The target is a bacterial DUF1905 domain-containing protein.

Target sequence: MDVHFTGEIFHWRGPSPYHFVAVPEDESTDIQATSTSVSYGWGMIPVTARIGDTEWTTSLYPKDGKYLLPIKDAIRKAESLEEGHTVTAHLHIAL

Starting binder sequence: MSEKVRKVIDDYINEFSEYMSDVKKVFESGDKDVTAKDIFEQGIPIFYAFLAALRKAIEDDLQ

Predicted starting complex, target first:
Amino acid sequence: MDVHFTGEIFHWRGPSPYHFVAVPEDESTDIQATSTSVSYGWGMIPVTARIGDTEWTTSLYPKDGKYLLPIKDAIRKAESLEEGHTVTAHLHIAL
Amino acid sequence: MSEKVRKVIDDYINEFSEYMSDVKKVFESGDKDVTAKDIFEQGIPIFYAFLAALRKAIEDDLQ
């Protein structure tokens, strides 16, 4: 399953070293419906993500009816991303 | 153990150590705006990002 979306990068309040971008509601609904068989505990979904030229493996975090794509600092710095920037992301979910 | 797997583990050790150091600073400062729920929920993405990367690295080694 392949998903493309755009979103604004935000930082989660607290000590987290991660920034996040929310998968929009329509795409999140499609992911939830299709990915039940591949979800980890807590509803986390393993994905291969790509932003710009950087590809990495992580897990989507379900929160408030959407999925959040975590962006660790190494990825954010590699793409020169900061809080408030809008990014286009590609997700591949192996079903 | 392959270098790819070792790197995933080493990266997680560093990331989790930094996170816990920052958690310790929050407790020492007495910042009441950061709750125990906030700290717990922020740890979940770190751990499951590690699990996804580790599984992928192991699967690649088995091919």

All structures and outcomes are computed rather than measured, with each mutation's effect inferred from how a prediction model rates the interface.

## Step 1: R55Q

R55Q, in the binder's second helix, ranks about level with the starting design. The arginine only grazes target Y40, whereas the shorter, neutral glutamine hydrogen bonds to it. Elsewhere, binder E15 loses its salt bridge to target K72, which may offset the new bond. The starting sequence remains the working design.

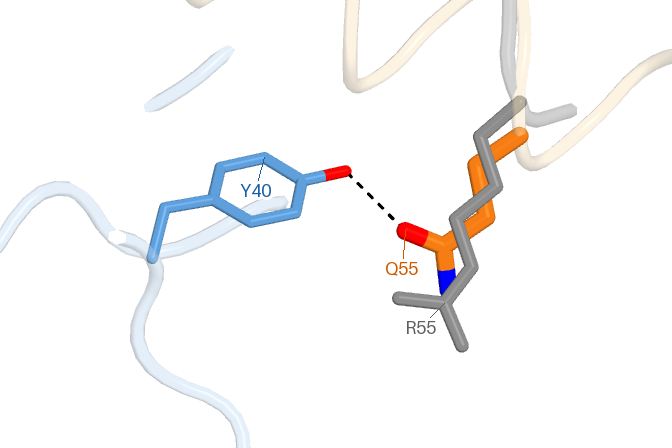
R55Q beside target Y40, with the old side chain in gray, the new one in orange and the target in blue. Only one of the repeated predictions is pictured each time, with dashes for its possible hydrogen bonds; the text follows the consensus of the predictions, so the two can differ.

## Step 2: D22N

In the first helix, D22N is predicted to be tolerated without advantage and is not kept. Both side chains rest against target P15, but the asparagine amide can also donate a hydrogen bond to that proline's backbone. Binder D31 gains a salt bridge to target R13 while binder E15 loses its own to target K72, suggesting a roughly even exchange.

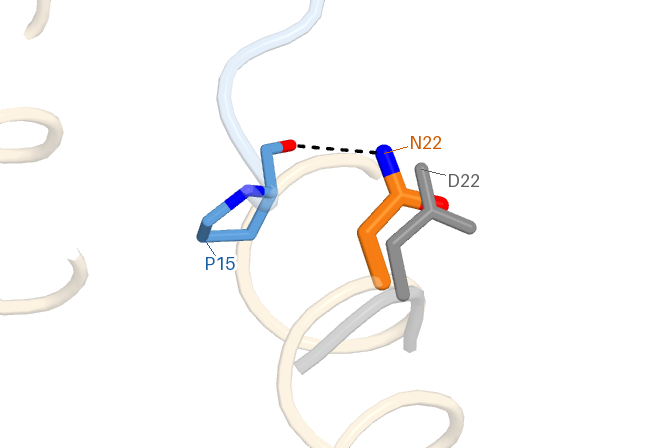
D22N next to target P15.

## Step 3: A49Q

The second-helix mutation A49Q ranks worse than the working design and is dropped. The alanine's methyl group lies against target Y18 and T58. Glutamine may be too long for this space, but the model cannot place the mutant reliably, so its contacts offer no test of that idea.

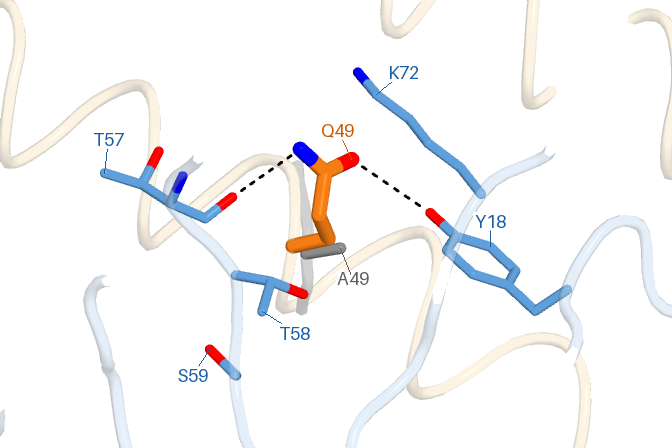
A49Q with target Y18, T57, T58, S59 and K72.

## Step 4: D33E

D33E, in the loop between the binder's helices, leaves the ranking essentially unchanged. The aspartate has a backbone hydrogen bond with target R13, while the longer glutamate finds no lasting partner. That bond appears dispensable, or is perhaps balanced by new packing of binder V26 and V34 against target P15. The working design keeps D33.

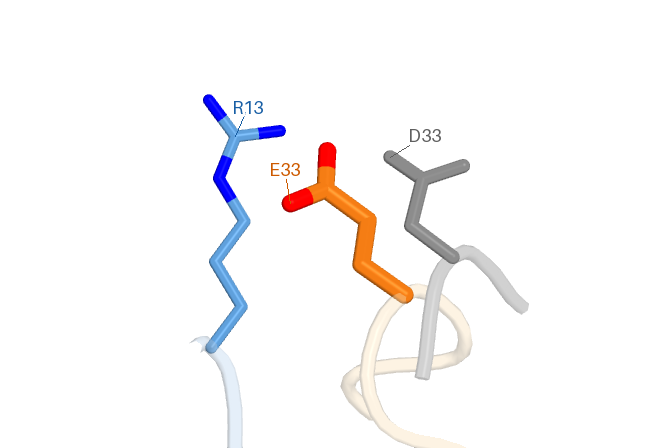
D33E near target R13.

## Step 5: P45I

P45I, in the second helix, scores far above the working design. The proline contacts the target's strand residues F20 and Y61. Isoleucine keeps these and also reaches target W12, Y18 and P70, occupying a largely aromatic pocket. Nearby, binder E41 gains packing and a hydrogen bond with target Y61, although binder Q42 loses bonds to the target backbone.

Fuller hydrophobic packing is a likely source of the gain. Replacing proline also restores a backbone NH, which may steady the helix. P45I enters the working design.

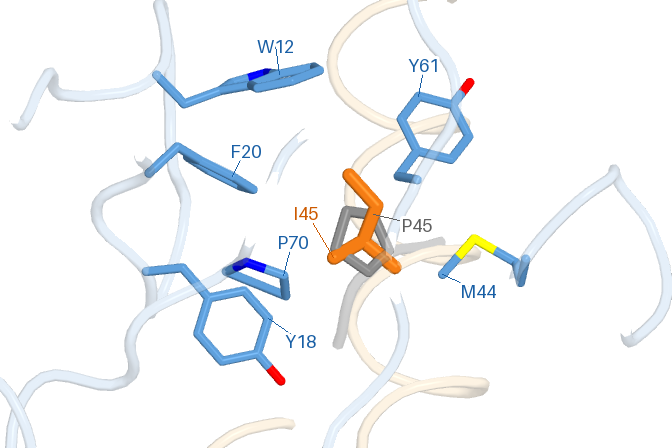
P45I among target W12, Y18, F20, M44, Y61 and P70.

## Step 6: D22N/R55Q

The pair D22N/R55Q, one mutation in each helix, ranks better than the working design. Before the change, binder D22 and R55 only brush target P15 and Y40, respectively. Now N22 lies against target P15 and hydrogen bonds to target S16, and Q55 hydrogen bonds to target Y40. Binder D31 and D33 also form salt bridges with target R13.

Neither mutation helps alone in the starting sequence, so the gain may depend on their combination, on the presence of I45, or on both. The pair is carried forward.

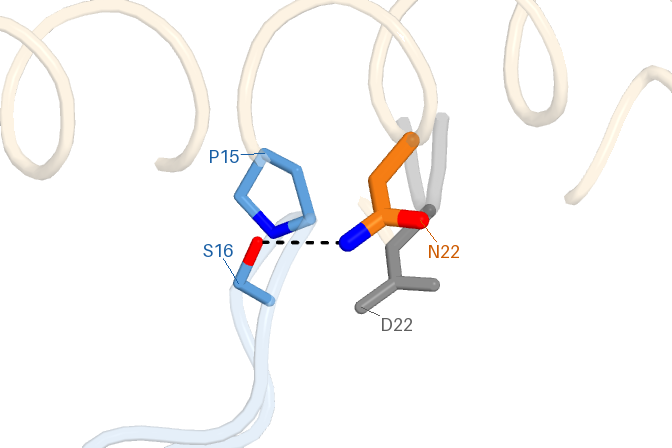
D22N with target P15 and S16.

## Step 7: L51M

L51M, in the second helix, is computed to be unfavorable. Leucine sits against target Y40, and the more flexible methionine keeps this contact and adds a backbone hydrogen bond with the same residue. The cost may lie farther away, where binder D38 and Q42 both lose their packing against target W12. L51 is retained.

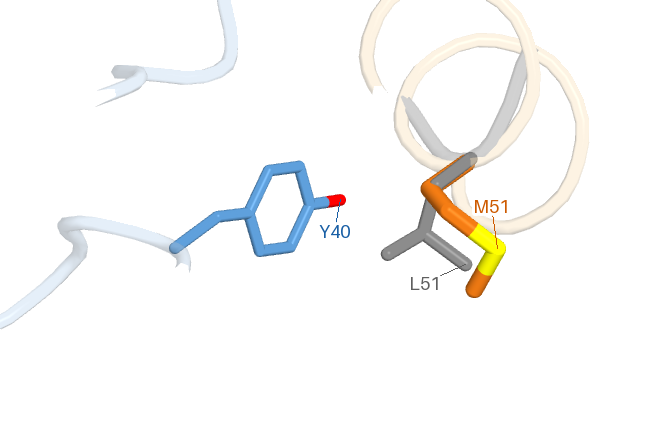
L51M beside target Y40.

## Step 8: A49Y

A49Y is predicted to be severely damaging and is discarded. In the working design the alanine touches target T58, whereas tyrosine reaches target Y18, M44, S59 and P70. Binder V34 and Q42 meanwhile lose contact with target P15. As glutamine also fares poorly here, a plausible reading is that a large side chain at position 49 disturbs the seating of the helix, even when it touches more of the target.

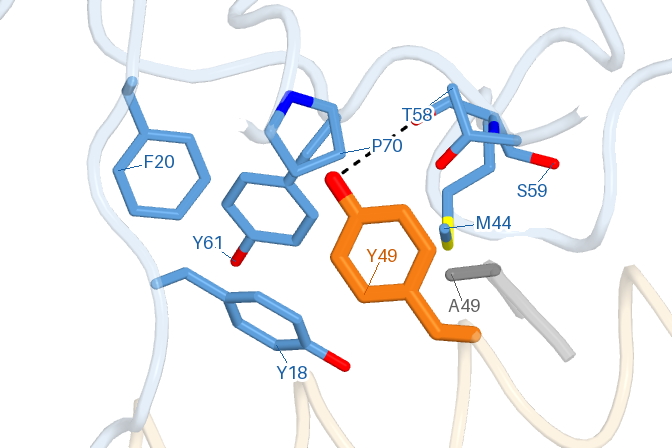
A49Y among target Y18, F20, M44, T58, S59, Y61 and P70.

## Step 9: V34E

The loop mutation V34E scores below the working design. Valine offers a nonpolar surface to target G14 and P15, and glutamate trades that packing for a salt bridge with target R13. Since binder D31 and D33 already pair with this arginine, another acid probably adds too little to repay the loss. V34 stays.

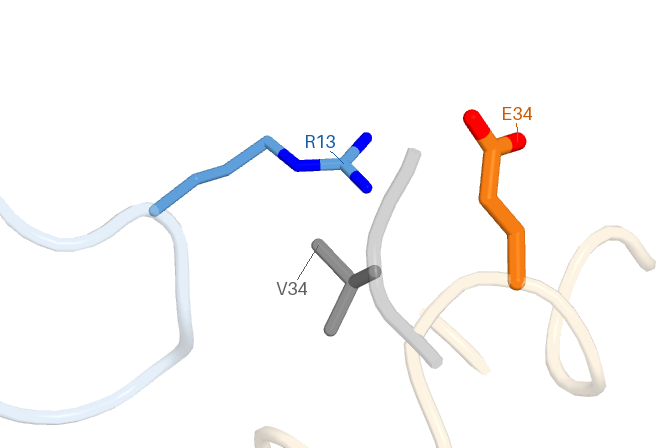
V34E near target R13, with the old binder laid onto the new pose.

## Step 10: V34I/A49S

V34I/A49S is predicted to be tolerated, with no clear change in rank. In the binder's loop, isoleucine preserves valine's contacts with target G14 and P15 and extends to R13. In the second helix, serine stays against target T58 and adds a hydrogen bond to it. The result is consistent with a nonpolar residue suiting position 34 and a small one suiting 49, though opposing effects could cancel. Neither mutation is adopted.

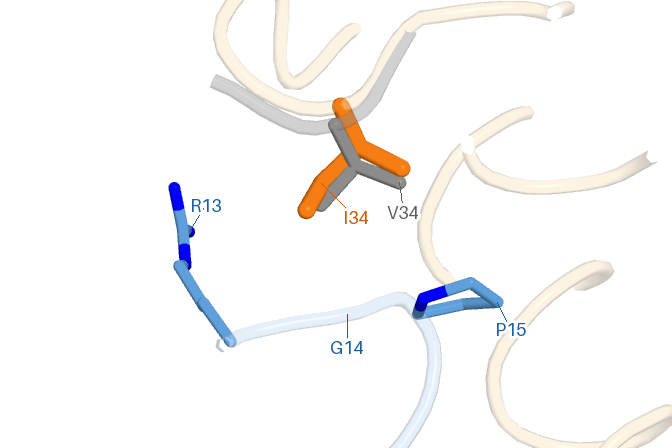
V34I with target R13, G14 and P15.

## Step 11: Q42N/I45F

Q42N/I45F, both in the second helix, ranks far worse and is rejected. In the working design, Q42 lies along target W12, P15, S16 and Y18 and hydrogen bonds to the S16 backbone, while I45 fills the aromatic pocket. The mutant's placement is too uncertain to assign contacts. Asparagine may fall short of the target loop and phenylalanine may crowd the pocket, but this step cannot separate the two.

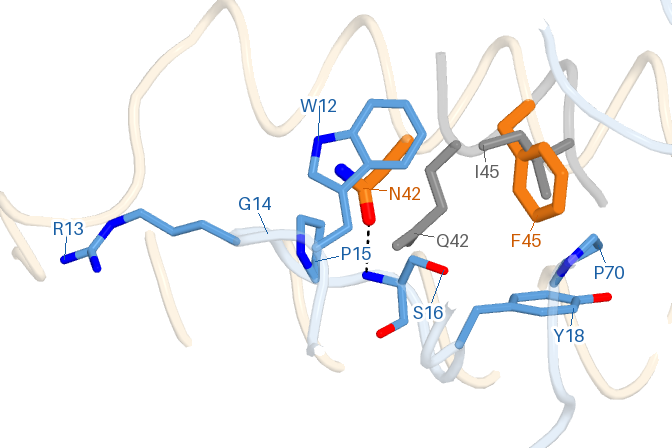
Q42N/I45F with target W12, R13, G14, P15, S16, Y18 and P70.

## Step 12: I44W

With I44W in the second helix, the binder scores below the working design. Isoleucine contacts both W42 and M44 in a target loop, but tryptophan touches only W42. The broad, rigid ring seems to fit this surface less well than a compact branched chain, so extra hydrophobic bulk brings no benefit. The working design keeps I44.

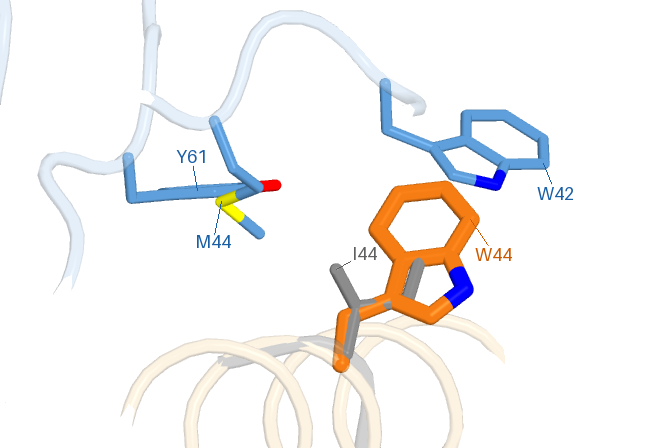
I44W beside target W42, M44 and Y61.

## Step 13: I45L/A53G

The second-helix pair I45L/A53G is computed to be unfavorable and is not kept. Leucine retains target W12, F20 and Y61 but misses Y18 and P70, which the differently branched isoleucine reaches. Binder E41 also loses its salt bridge to target K63. Position 53 hardly meets target T57 as either alanine or glycine, but glycine tends to destabilize helices. Poorer pocket filling, a looser helix or both could account for the result.

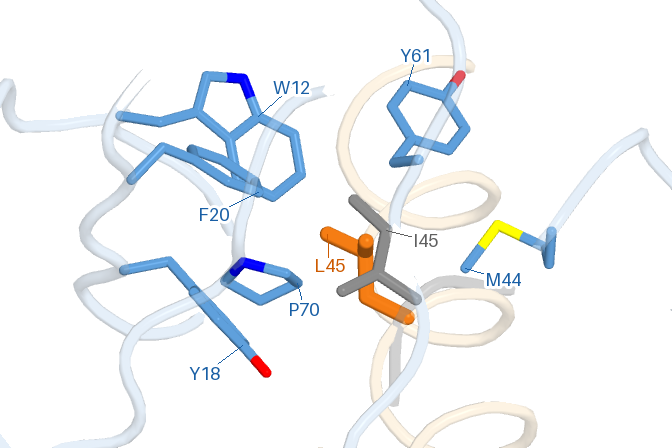
I45L among target W12, Y18, F20, M44, Y61 and P70.

## Step 14: I46L

I46L, in the second helix, is predicted to be advantageous. Both isomers lean on target Y18, so the direct contact does not explain the gain. Leucine's greater preference for helices may contribute, as may small shifts elsewhere: binder D33 and V34 now pack against target R13, and binder N22 moves its hydrogen bond from target S16 to the P15 backbone. I46L joins the working design.

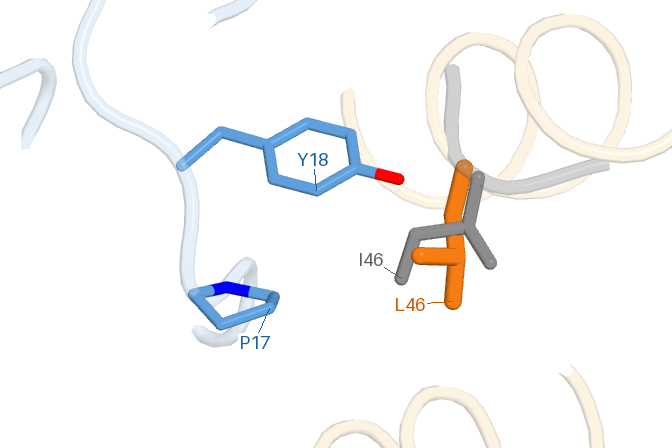
I46L next to target P17 and Y18.

## Step 15: E41D

Shortening a second-helix acid with E41D ranks worse. Like glutamate, aspartate contacts target W12 and Y61 and hydrogen bonds to Y61, but it lacks the salt bridge to target K63. A close approach between binder K37 and target K63, both positive, also disappears, evidently without making up the difference. Glutamate's extra reach appears to matter, and E41 is retained.

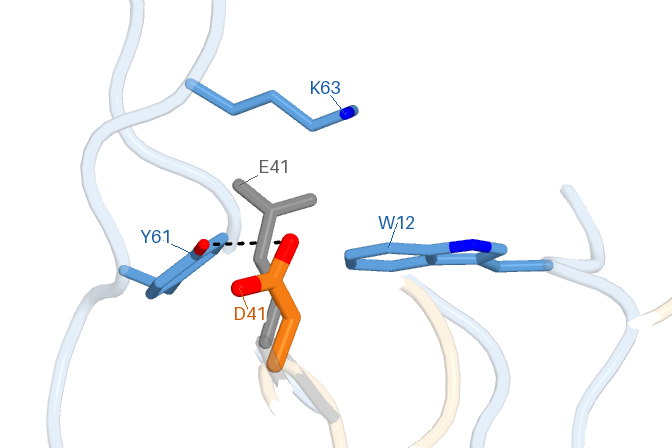
E41D with target W12, Y61 and K63.

## Step 16: N22M

N22M, in the first helix, is predicted to be damaging. Methionine still rests on target P15 but cannot donate asparagine's hydrogen bond to its backbone, and binder A49 loses contact with target Y18. A small polar residue seems to suit this site better. The missing bond may not be the whole reason, since gaining it in step 2 brings no advantage. N22 stays.

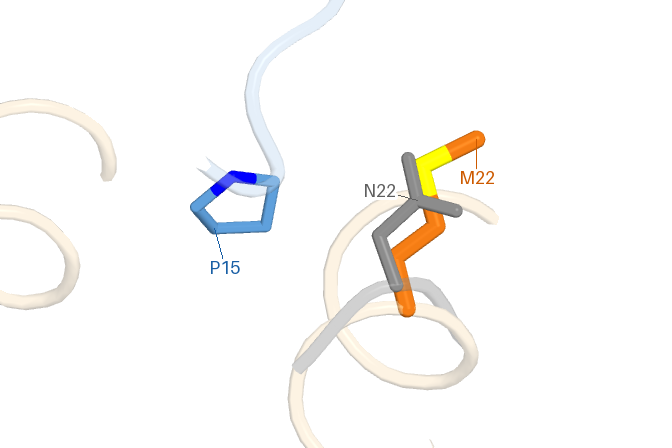
N22M beside target P15.

## Step 17: E18Q/I45F

E18Q/I45F scores far below the working design and is discarded. In the first helix, E18 only skims target P17, and Q18 has no persistent contact. F45 touches the same target residues as I45, namely W12, Y18, F20, Y61 and P70. Elsewhere, binder E15 loses its salt bridge to target K72, and binder Q42 its bond to the target W12 backbone.

Both designs containing F45 rank far worse, which suggests that the ring fits only at the expense of the surrounding interface. I45F is never tested alone, however, so E18Q may share the responsibility.

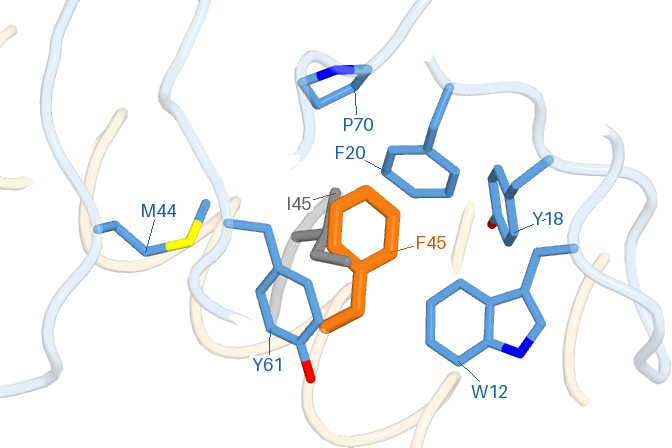
I45F among target W12, Y18, F20, M44, Y61 and P70.

## Final design

The best design is the one from step 14, which carries D22N/P45I/I46L/R55Q. It ranks far better than the start, and its interface is predicted with confidence.

Final binder sequence: MSEKVRKVIDDYINEFSEYMSNVKKVFESGDKDVTAKDIFEQGIILFYAFLAALQKAIEDDLQ

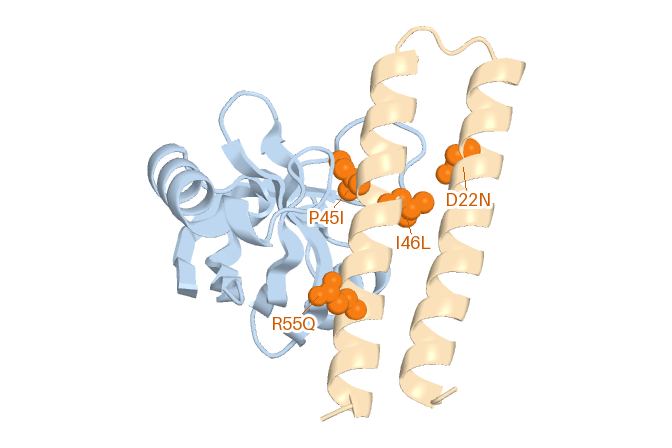
The whole final complex, with the target in pale blue, the binder in pale orange and the side chains that differ from the start as orange spheres.

## What the predictions favor

The predictions favor a helix that presents a closely fitted hydrophobic face to the target. At its center, isoleucine at binder position 45 fills the pocket formed by target W12, Y18, F20, Y61 and P70. Beside it, leucine is preferred over isoleucine at 46, against target Y18, and isoleucine over tryptophan at 44, against target W42 and M44. Position 49 is best kept small, and leucine outranks methionine at 51. Binder F40, Y48 and A52 extend this face, although no step tests them.

Around this core, the favored polar residues are those that reach a partner. Glutamate at 41 spans target Y61 and K63, and glutamine at 42 bonds to the backbone of target W12, R13 and S16. Asparagine at 22 and glutamine at 55, facing target P15 and Y40, are favorable as a pair in a design with I45. In the binder's loop, acids at 31 and 33 meet target R13, while 34 is better left nonpolar.

The predictions argue against proline at 45, large residues at 49, a shortened acid at 41, glutamate at 34 and methionine at 22. Phenylalanine or leucine at 45, asparagine at 42 and glycine at 53 are also suspect, though the evidence comes only from paired mutations.